# Mutating a minibinder against pyridoxamine 5'-phosphate oxidase

The target is pyridoxamine 5'-phosphate oxidase from Alphaproteobacteria.

Target sequence: MEKSEHASLNRQRDRLLAQKTILISARGSSDQPEMGVTPFIRNNDGLFIYPSRLSAHVRAVLARGEGQFLLIEDEQTAQNIWARVRLKFDADITEIDRGDASFGPLCDEFATAHGPTMGLIRDFTDFHMLRLRPRHGVLVTGFARAYRVEGADFTITEHLKNS

Starting binder sequence: SEEERERLEKKLEREAKEAAEEGMEAEDLDKEGAEKAADKIEKVLYAILDAYAKGQLGDLSVAKRLLEEIADPSKVVLEVLAKN

In silico complex, binder last:
Amino acid sequence: MEKSEHASLNRQRDRLLAQKTILISARGSSDQPEMGVTPFIRNNDGLFIYPSRLSAHVRAVLARGEGQFLLIEDEQTAQNIWARVRLKFDADITEIDRGDASFGPLCDEFATAHGPTMGLIRDFTDFHMLRLRPRHGVLVTGFARAYRVEGADFTITEHLKNS
Amino acid sequence: SEEERERLEKKLEREAKEAAEEGMEAEDLDKEGAEKAADKIEKVLYAILDAYAKGQLGDLSVAKRLLEEIADPSKVVLEVLAKN
């Protein structure tokens, strides 16, 4: 893959990771998948969400210790509605305890990114600070432009070809 | 204004107390019933958060007071769901 193409793919991936909310999916206790949406942040230590266990999709992802996640460009800015730029990945989940030294600074980052509601919910124990640890994913940037990504940095490793 | 904020606060307080009563009863419920109680509390939670984010509740102390109405019921419901 040429350097200019690789740089373009990295920019598109990073634009997705600069968004405010992420879609969550996990298998519930029934045969039905649970899906939802929550704000997230990204920093040098990884990806974090602060969702409430009152939500069924949150209980599902916690019970499984893993889930699938999606970042997708807005419809309004998409160049091709049939091939919206998107990043889908699976990830393990680890909880950051309220007593952990990083909890307070993460709450501050959430407040900076998403506003003062964080100050209200940081003390509500239904909410859990969760770190996502990405394993494998796919970045789609257009028709027939699907790429495997690997690990926490979403390293682009191969162009996925269909017949 | 102030009159609209007071009406919304009273509405949310009533809804929070109603959801809290159902949540406190969750100890006697099966998993499906506890999930319904969780959904009801969740609706009130996000109604409070939405009103706060839009400046419709005045200040932080009002929003915290409303959340306190559902805090213990939330713990009860979530404990039931964790065991099932």

All structures and binding effects described here come from computation, not from laboratory measurement.

## 1. Leu78 to Arg

The starting design is the first incumbent, the best design so far, against which a variant is judged. Leu78, in its third helix, rests against the target's Arg53, Leu54 and Asp126. Is Leu78 to Arg predicted to make a better binder?

Result: No, a worse one. Arginine forms a salt bridge with Asp126, but loses Leu54 and brings positive charge close to Arg53. Those costs probably outweigh the bridge.

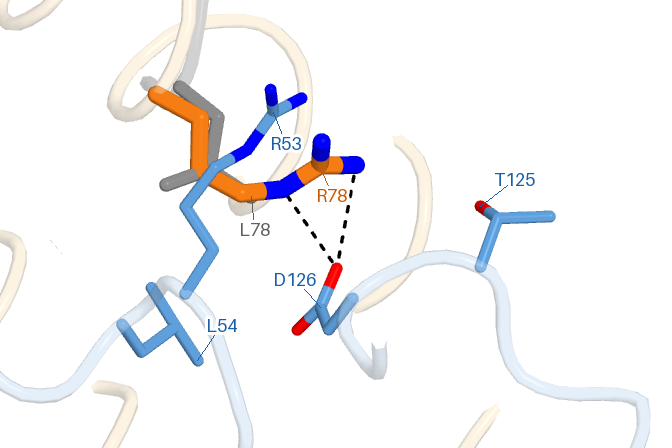
Leu78 to Arg near target Arg53, Leu54 and Asp126, with the old side chain gray, the new one orange and target residues blue. Here and below, any dashes link polar atoms that lie close in one sampled model; the description keeps to bonds found in a majority of the models.

## 2. Tyr46 to Leu and Ser74 to Pro

Tyr46, in the binder's second helix, grazes target Ser52 and Phe127, while Ser74, in the third, hydrogen-bonds to target Asp126. Is predicted binding diminished in this double variant?

Result: Yes, greatly, and the binder has no reliable placement. Proline cannot donate that hydrogen bond and tends to disrupt helices, but Leu46 may share the blame.

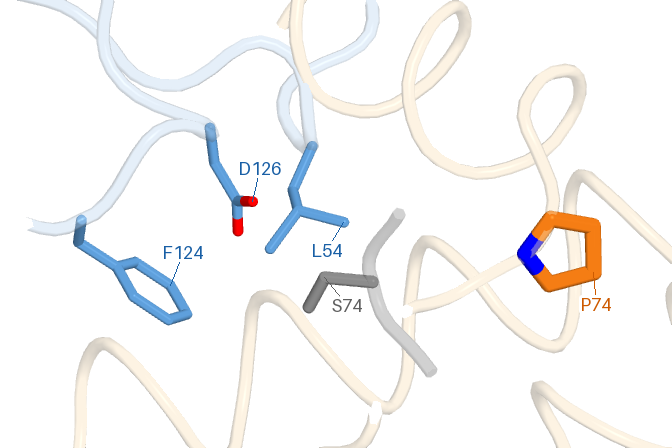
Ser74 to Pro, laid onto the earlier design's pose, near target Leu54, Phe124 and Asp126.

## 3. Leu67 to Ile

Leu67, in the binder's third helix, lies against target Leu120. What verdict describes the predicted binding consequence of Leu67 to Ile?

Result: None. Isoleucine keeps Leu120 and reaches target Phe124, which binder Ile70 releases. One hydrophobic contact seems to replace another.

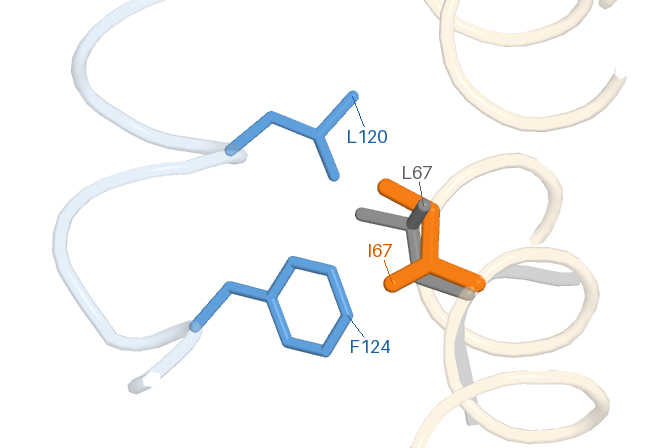
Leu67 to Ile beside target Leu120 and Phe124.

## 4. Asp39 to Glu

Asp39, in the binder's second helix, only brushes target Leu54. Is Asp39 to Glu predicted to make a weaker binder?

Result: No, binding is essentially unchanged. Glutamate keeps the charge and makes no lasting target contact, so the original touch probably matters little.

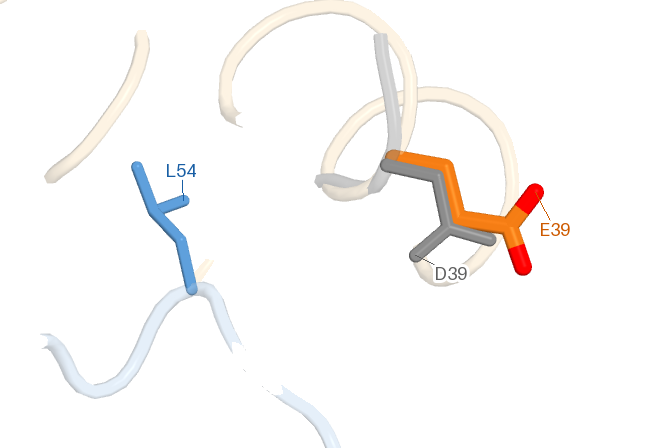
Asp39 to Glu near target Leu54.

## 5. Lys43 to Ser and Ala71 to Glu

The binder's Lys43, in the second helix, has no consistent target contact, and its Ala71, in the third, skims target Phe124. Would these mutations tighten or loosen the predicted grip?

Result: Neither, likely. Ser43 also stays clear of the target, while Glu71 settles against Phe124 without evident benefit. The starting design remains the incumbent.

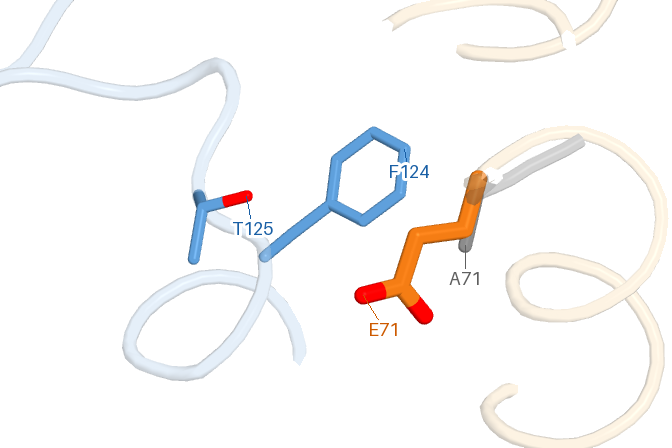
Ala71 to Glu beside target Phe124 and Thr125.

## 6. Leu45 to Ala

Leu45, in the binder's second helix, nestles against the target's Phe124 and Phe127. Does Leu45 to Ala make a better binder in the model?

Result: No, a far worse one. Alanine loses both rings. Binder Ile70 also leaves Phe124, and binder Ser74 loses its hydrogen bond to target Asp126. A methyl group is probably too short to reach this target loop.

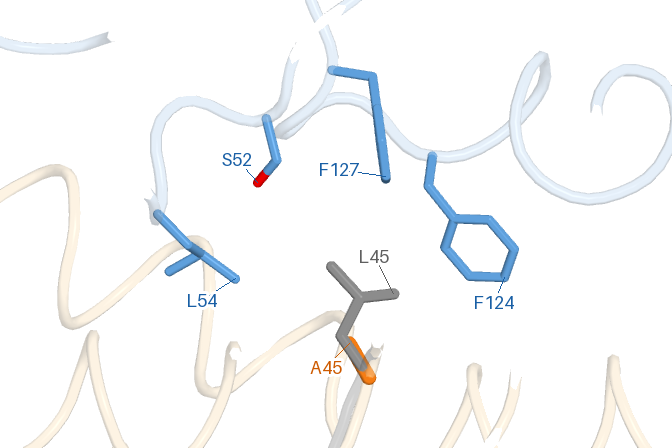
Leu45 to Ala near target Leu54, Phe124 and Phe127.

## 7. Asp39 to Gly

The binder's Asp39 sits at the fringe of the interface, just touching target Leu54. Is computed binding diminished in the Asp39 to Gly variant?

Result: Yes, severely, with no dependable bound arrangement. Since glutamate is tolerated here without a contact, the likelier cause is glycine's flexibility destabilizing the second helix.

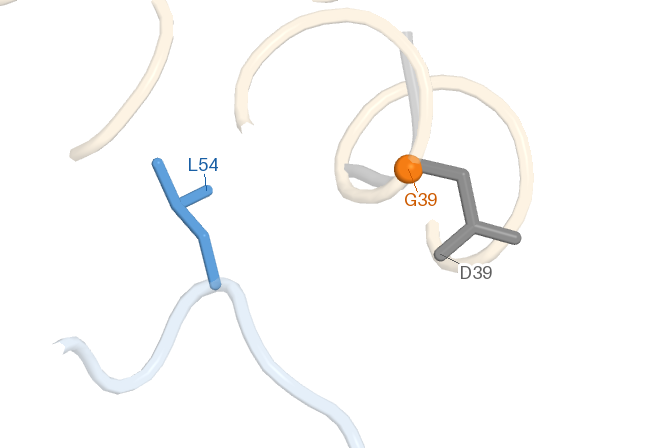
Asp39 to Gly, laid onto the earlier design's pose, near target Leu54.

## 8. Leu45 to Glu

The binder's Leu45 contacts both Phe124 and Phe127 of the target. What is the predicted binding consequence of Leu45 to Glu?

Result: Improvement. Glutamate keeps Phe127, perhaps because its stem is long enough where alanine's is not, although it gives up Phe124 and approaches the like-charged target Asp126. Binder Glu68 now meets Phe124, and binder Ser74 trades its Asp126 bond for contact with target Leu54. Binder Leu49 and Ile70 release target Thr117 and Phe124, respectively. This mixed exchange does not clearly explain the gain. The Glu45 variant becomes the incumbent.

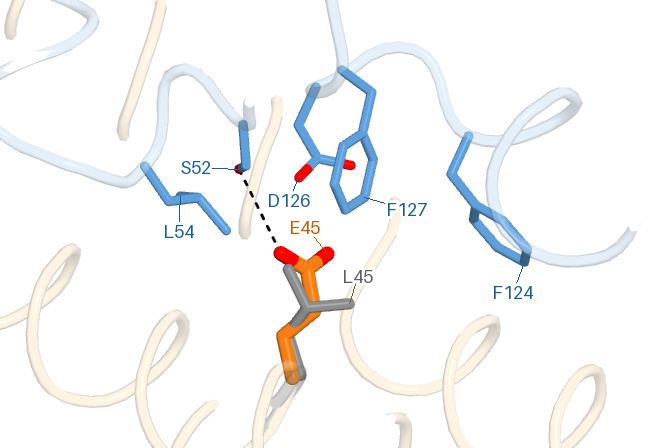
Leu45 to Glu among target Phe124, Asp126 and Phe127.

## 9. Ala71 to Gln

In the incumbent, Ala71 sits against target Phe124. Is Ala71 to Gln expected to make a weaker binder?

Result: No, predicted binding is about the same. Glutamine keeps Phe124, while binder Ser74 slips off target Leu54. Position 71 seems to accept longer polar side chains without profiting from them.

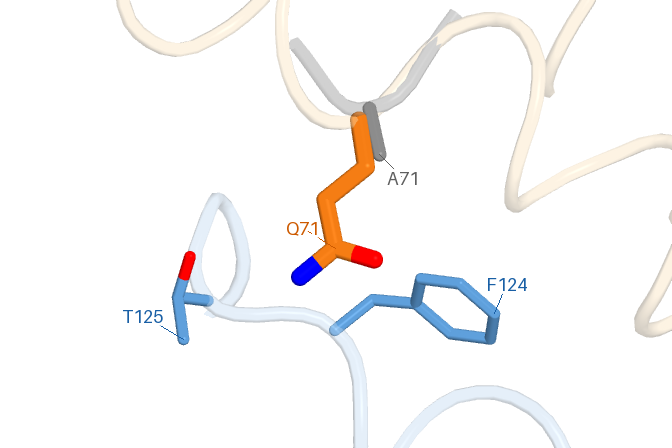
Ala71 to Gln beside target Phe124 and Thr125.

## 10. Glu35 to Gln and Leu49 to Tyr

In the binder's second helix, Glu35 lightly touches target Arg59, and Leu49 lies against target Leu120 and Ile121. Would these mutations tighten or loosen the modelled grip?

Result: Loosen it drastically, leaving the bound position uncertain. Tyrosine may be too bulky for this hydrophobic patch, and Gln35 removes a charge that could attract Arg59. The two effects cannot be separated.

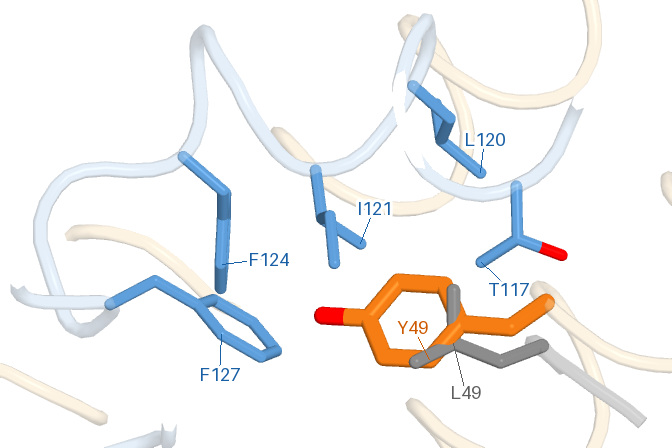
Leu49 to Tyr near target Thr117, Leu120, Ile121 and Phe127.

## 11. Leu78 to Asp

The incumbent's Leu78 spans target Arg53, Leu54 and Asp126. Is Leu78 to Asp predicted to make a better binder?

Result: No, a much worse one. Aspartate forms a salt bridge with Arg53 but loses the other two partners. Binder Tyr52, Glu68 and Ser74 also let go of target Thr117, Phe124 and Leu54, respectively. As with arginine, a salt bridge seems a poor substitute for leucine's nonpolar fit.

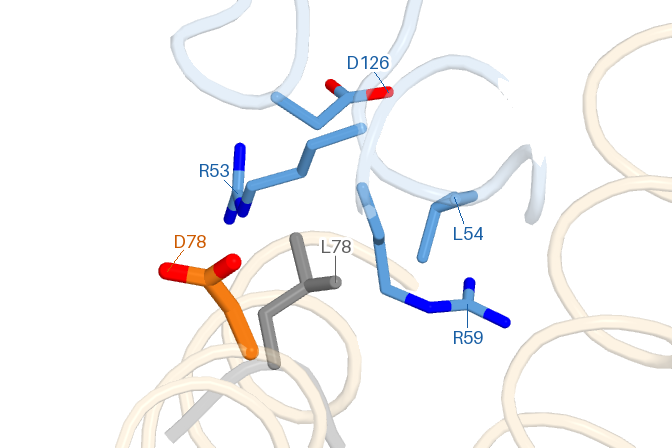
Leu78 to Asp near target Arg53, Leu54 and Asp126.

## 12. Lys64 to Thr and Leu78 to Ile

In the binder's third helix, Lys64 leans on target Leu120 and forms a salt bridge with target Asp123, while Leu78 meets target Arg53, Leu54 and Asp126. Is predicted binding diminished in this double variant?

Result: Yes, diminished. Ile78 keeps all three partners, but Thr64 loses the bridge and only grazes target Leu120 and Phe124. Target Thr117 passes from binder Tyr52 to Leu49. The losses at position 64 are a plausible cause, though isoleucine's different shape may contribute.

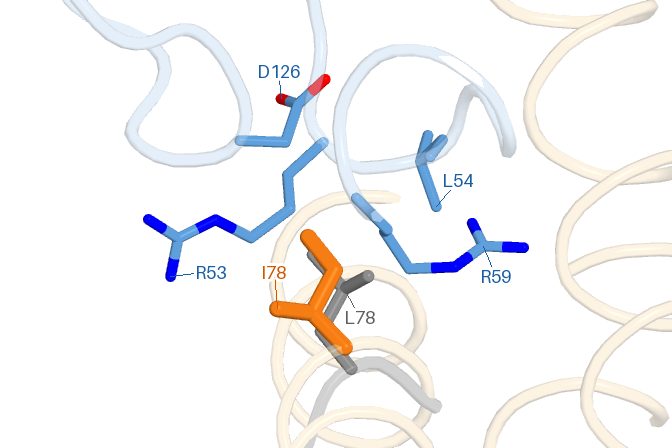
Leu78 to Ile near target Arg53, Leu54 and Asp126.

## 13. Leu78 to Ala

The binder's Leu78 bridges two target loops, one carrying Arg53 and Leu54, the other Asp126. What verdict sums up the predicted binding consequence of Leu78 to Ala?

Result: Decline. Alanine keeps only Arg53, probably being too small to span the loops. Binder Ile70 replaces Glu68 against target Phe124, and binder Ser74 regains its bond to Asp126, but these do not compensate.

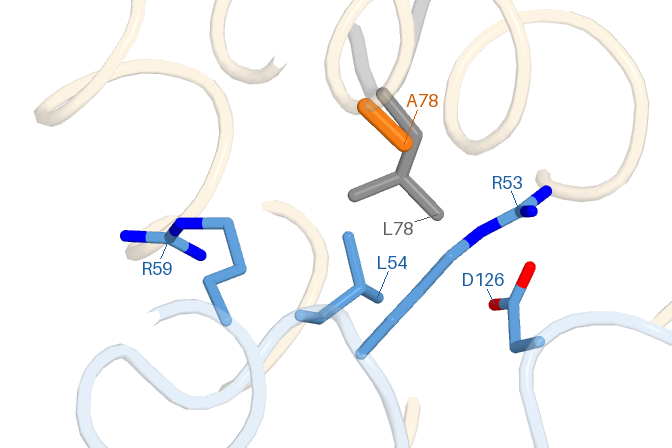
Leu78 to Ala near target Arg53, Leu54 and Asp126.

## 14. Glu45 to Gln and Lys64 to Arg

The binder's Glu45 touches target Phe127 and lies near the like-charged Asp126. Its Lys64 contacts target Leu120 and pairs with Asp123. Are these mutations predicted to make a weaker binder?

Result: No, a stronger one. Gln45 keeps Phe127 and hydrogen-bonds to Asp126. Arg64 preserves both of lysine's interactions, while binder Leu49 and Ala63 lose Leu120. Turning repulsion into a hydrogen bond is a likely reason for the gain, but neither mutation is tested alone. This variant becomes the incumbent, carrying Gln45 and Arg64 forward.

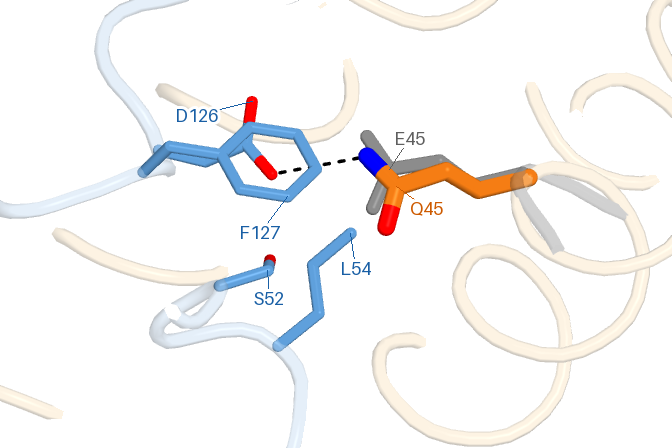
Glu45 to Gln beside target Asp126 and Phe127.

## 15. Leu60 to Val

Leu60, in the binder's third helix, rests on target Leu120. Would Leu60 to Val tighten or loosen the predicted grip?

Result: Neither, likely. Valine still reaches Leu120, so a smaller hydrophobic side chain appears sufficient.

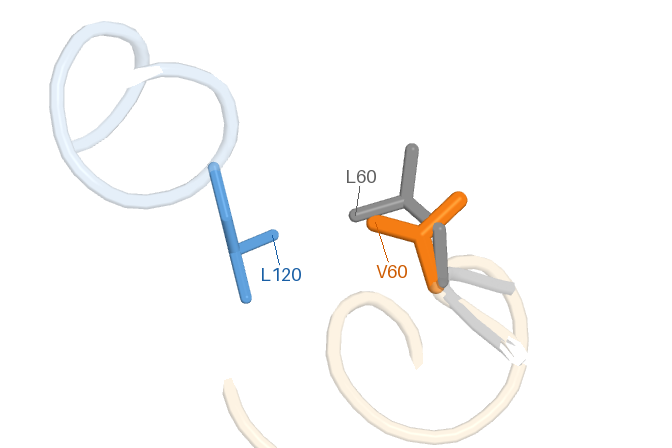
Leu60 to Val beside target Leu120.

## 16. Leu49 to Met

The incumbent's Leu49 contacts target Ile121. Does Leu49 to Met make a better binder, as computed?

Result: No, a worse one. Methionine keeps Ile121 and adds target Thr117 and Phe127, while target Leu120 passes from binder Arg64 to Ala63. The added contacts do not explain the decline; a longer, more flexible side chain may fit less snugly.

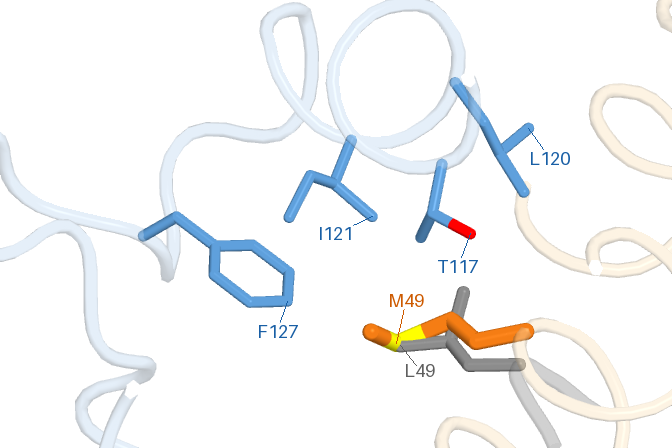
Leu49 to Met among target Thr117, Ile121 and Phe127.

## 17. Glu68 to Leu and Ser74 to Met

In the binder's third helix, Glu68 lies against target Phe124, and Ser74 now just brushes target Leu54. Is modelled binding diminished in this double variant?

Result: Yes, sharply. Met74 reaches target Leu54 and Asp126, and binder Leu49 gains target Thr117 and Leu120. However, binder Leu68 and Ala71 lose Phe124, binder Tyr52 loses Thr117, and the salt bridge from binder Arg64 to target Asp123 breaks. The helix may shift, but either mutation could be responsible.

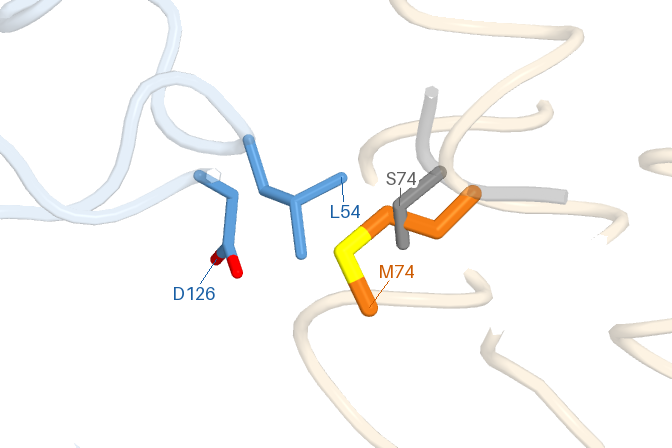
Ser74 to Met beside target Leu54 and Asp126.

## 18. Leu78 to Phe

The incumbent's Leu78 still touches target Arg53, Leu54 and Asp126. Which verdict captures the predicted binding consequence of Leu78 to Phe?

Result: Decline, and a steep one. Phenylalanine keeps Arg53 and Leu54 but loses Asp126, and binder Ala71 leaves target Phe124. The rigid ring probably fits poorly, suggesting that shape matters here as well as hydrophobicity.

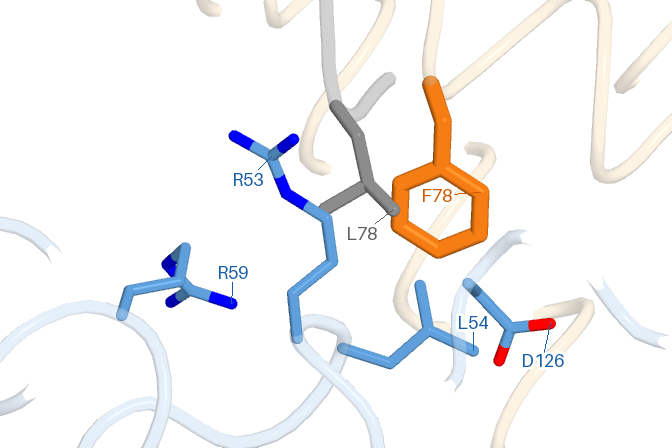
Leu78 to Phe near target Arg53, Leu54 and Asp126.

## The best design

The overall best is variant 14, which differs from the start by Leu45 to Gln and Lys64 to Arg. It is predicted to bind better than the starting design, and its interface is modelled with confidence.

Final binder sequence: SEEERERLEKKLEREAKEAAEEGMEAEDLDKEGAEKAADKIEKVQYAILDAYAKGQLGDLSVARRLLEEIADPSKVVLEVLAKN

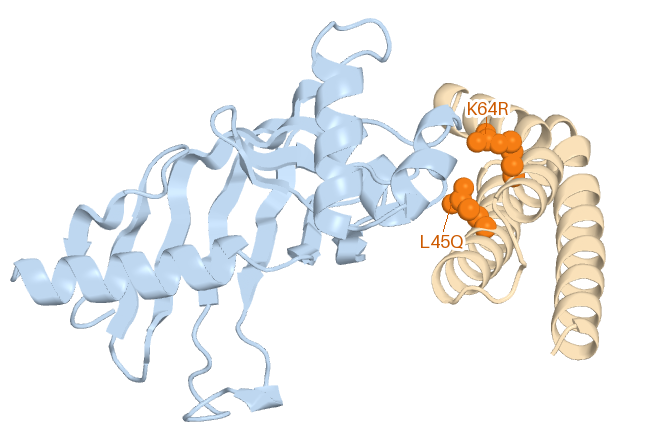
The final complex, with the target pale blue, the binder pale orange and the side chains that differ from the start as orange spheres.

## What does this target want from a binder?

The predictions favor leucine at binder position 78, between target Arg53, Leu54 and Asp126; charged, tiny and aromatic replacements all fare worse. At position 45 they favor a side chain long enough to reach target Phe127. Glutamate outperforms leucine there, and the best design uses glutamine, which also hydrogen-bonds to Asp126.

Along the target's helix, they favor leucine at binder position 49 against Ile121, and a long, positive side chain at 64 to pair with Asp123. Binder Tyr52, Leu60 and Leu67 cover target Leu120, with valine tolerated at 60 and isoleucine at 67, while Glu68 and Ala71 meet target Phe124. The binder's Lys31, Ile41, Glu42 and Leu81 also hold the target's Ser29, Leu54, Ser55 and Arg59, respectively, but are never varied.

The predictions argue against alanine at 45, methionine at 49 and glycine at 39, and, less certainly, against proline at 74 and tyrosine at 49. A new contact or salt bridge is no guarantee of stronger predicted binding, especially when it displaces a side chain that already fits.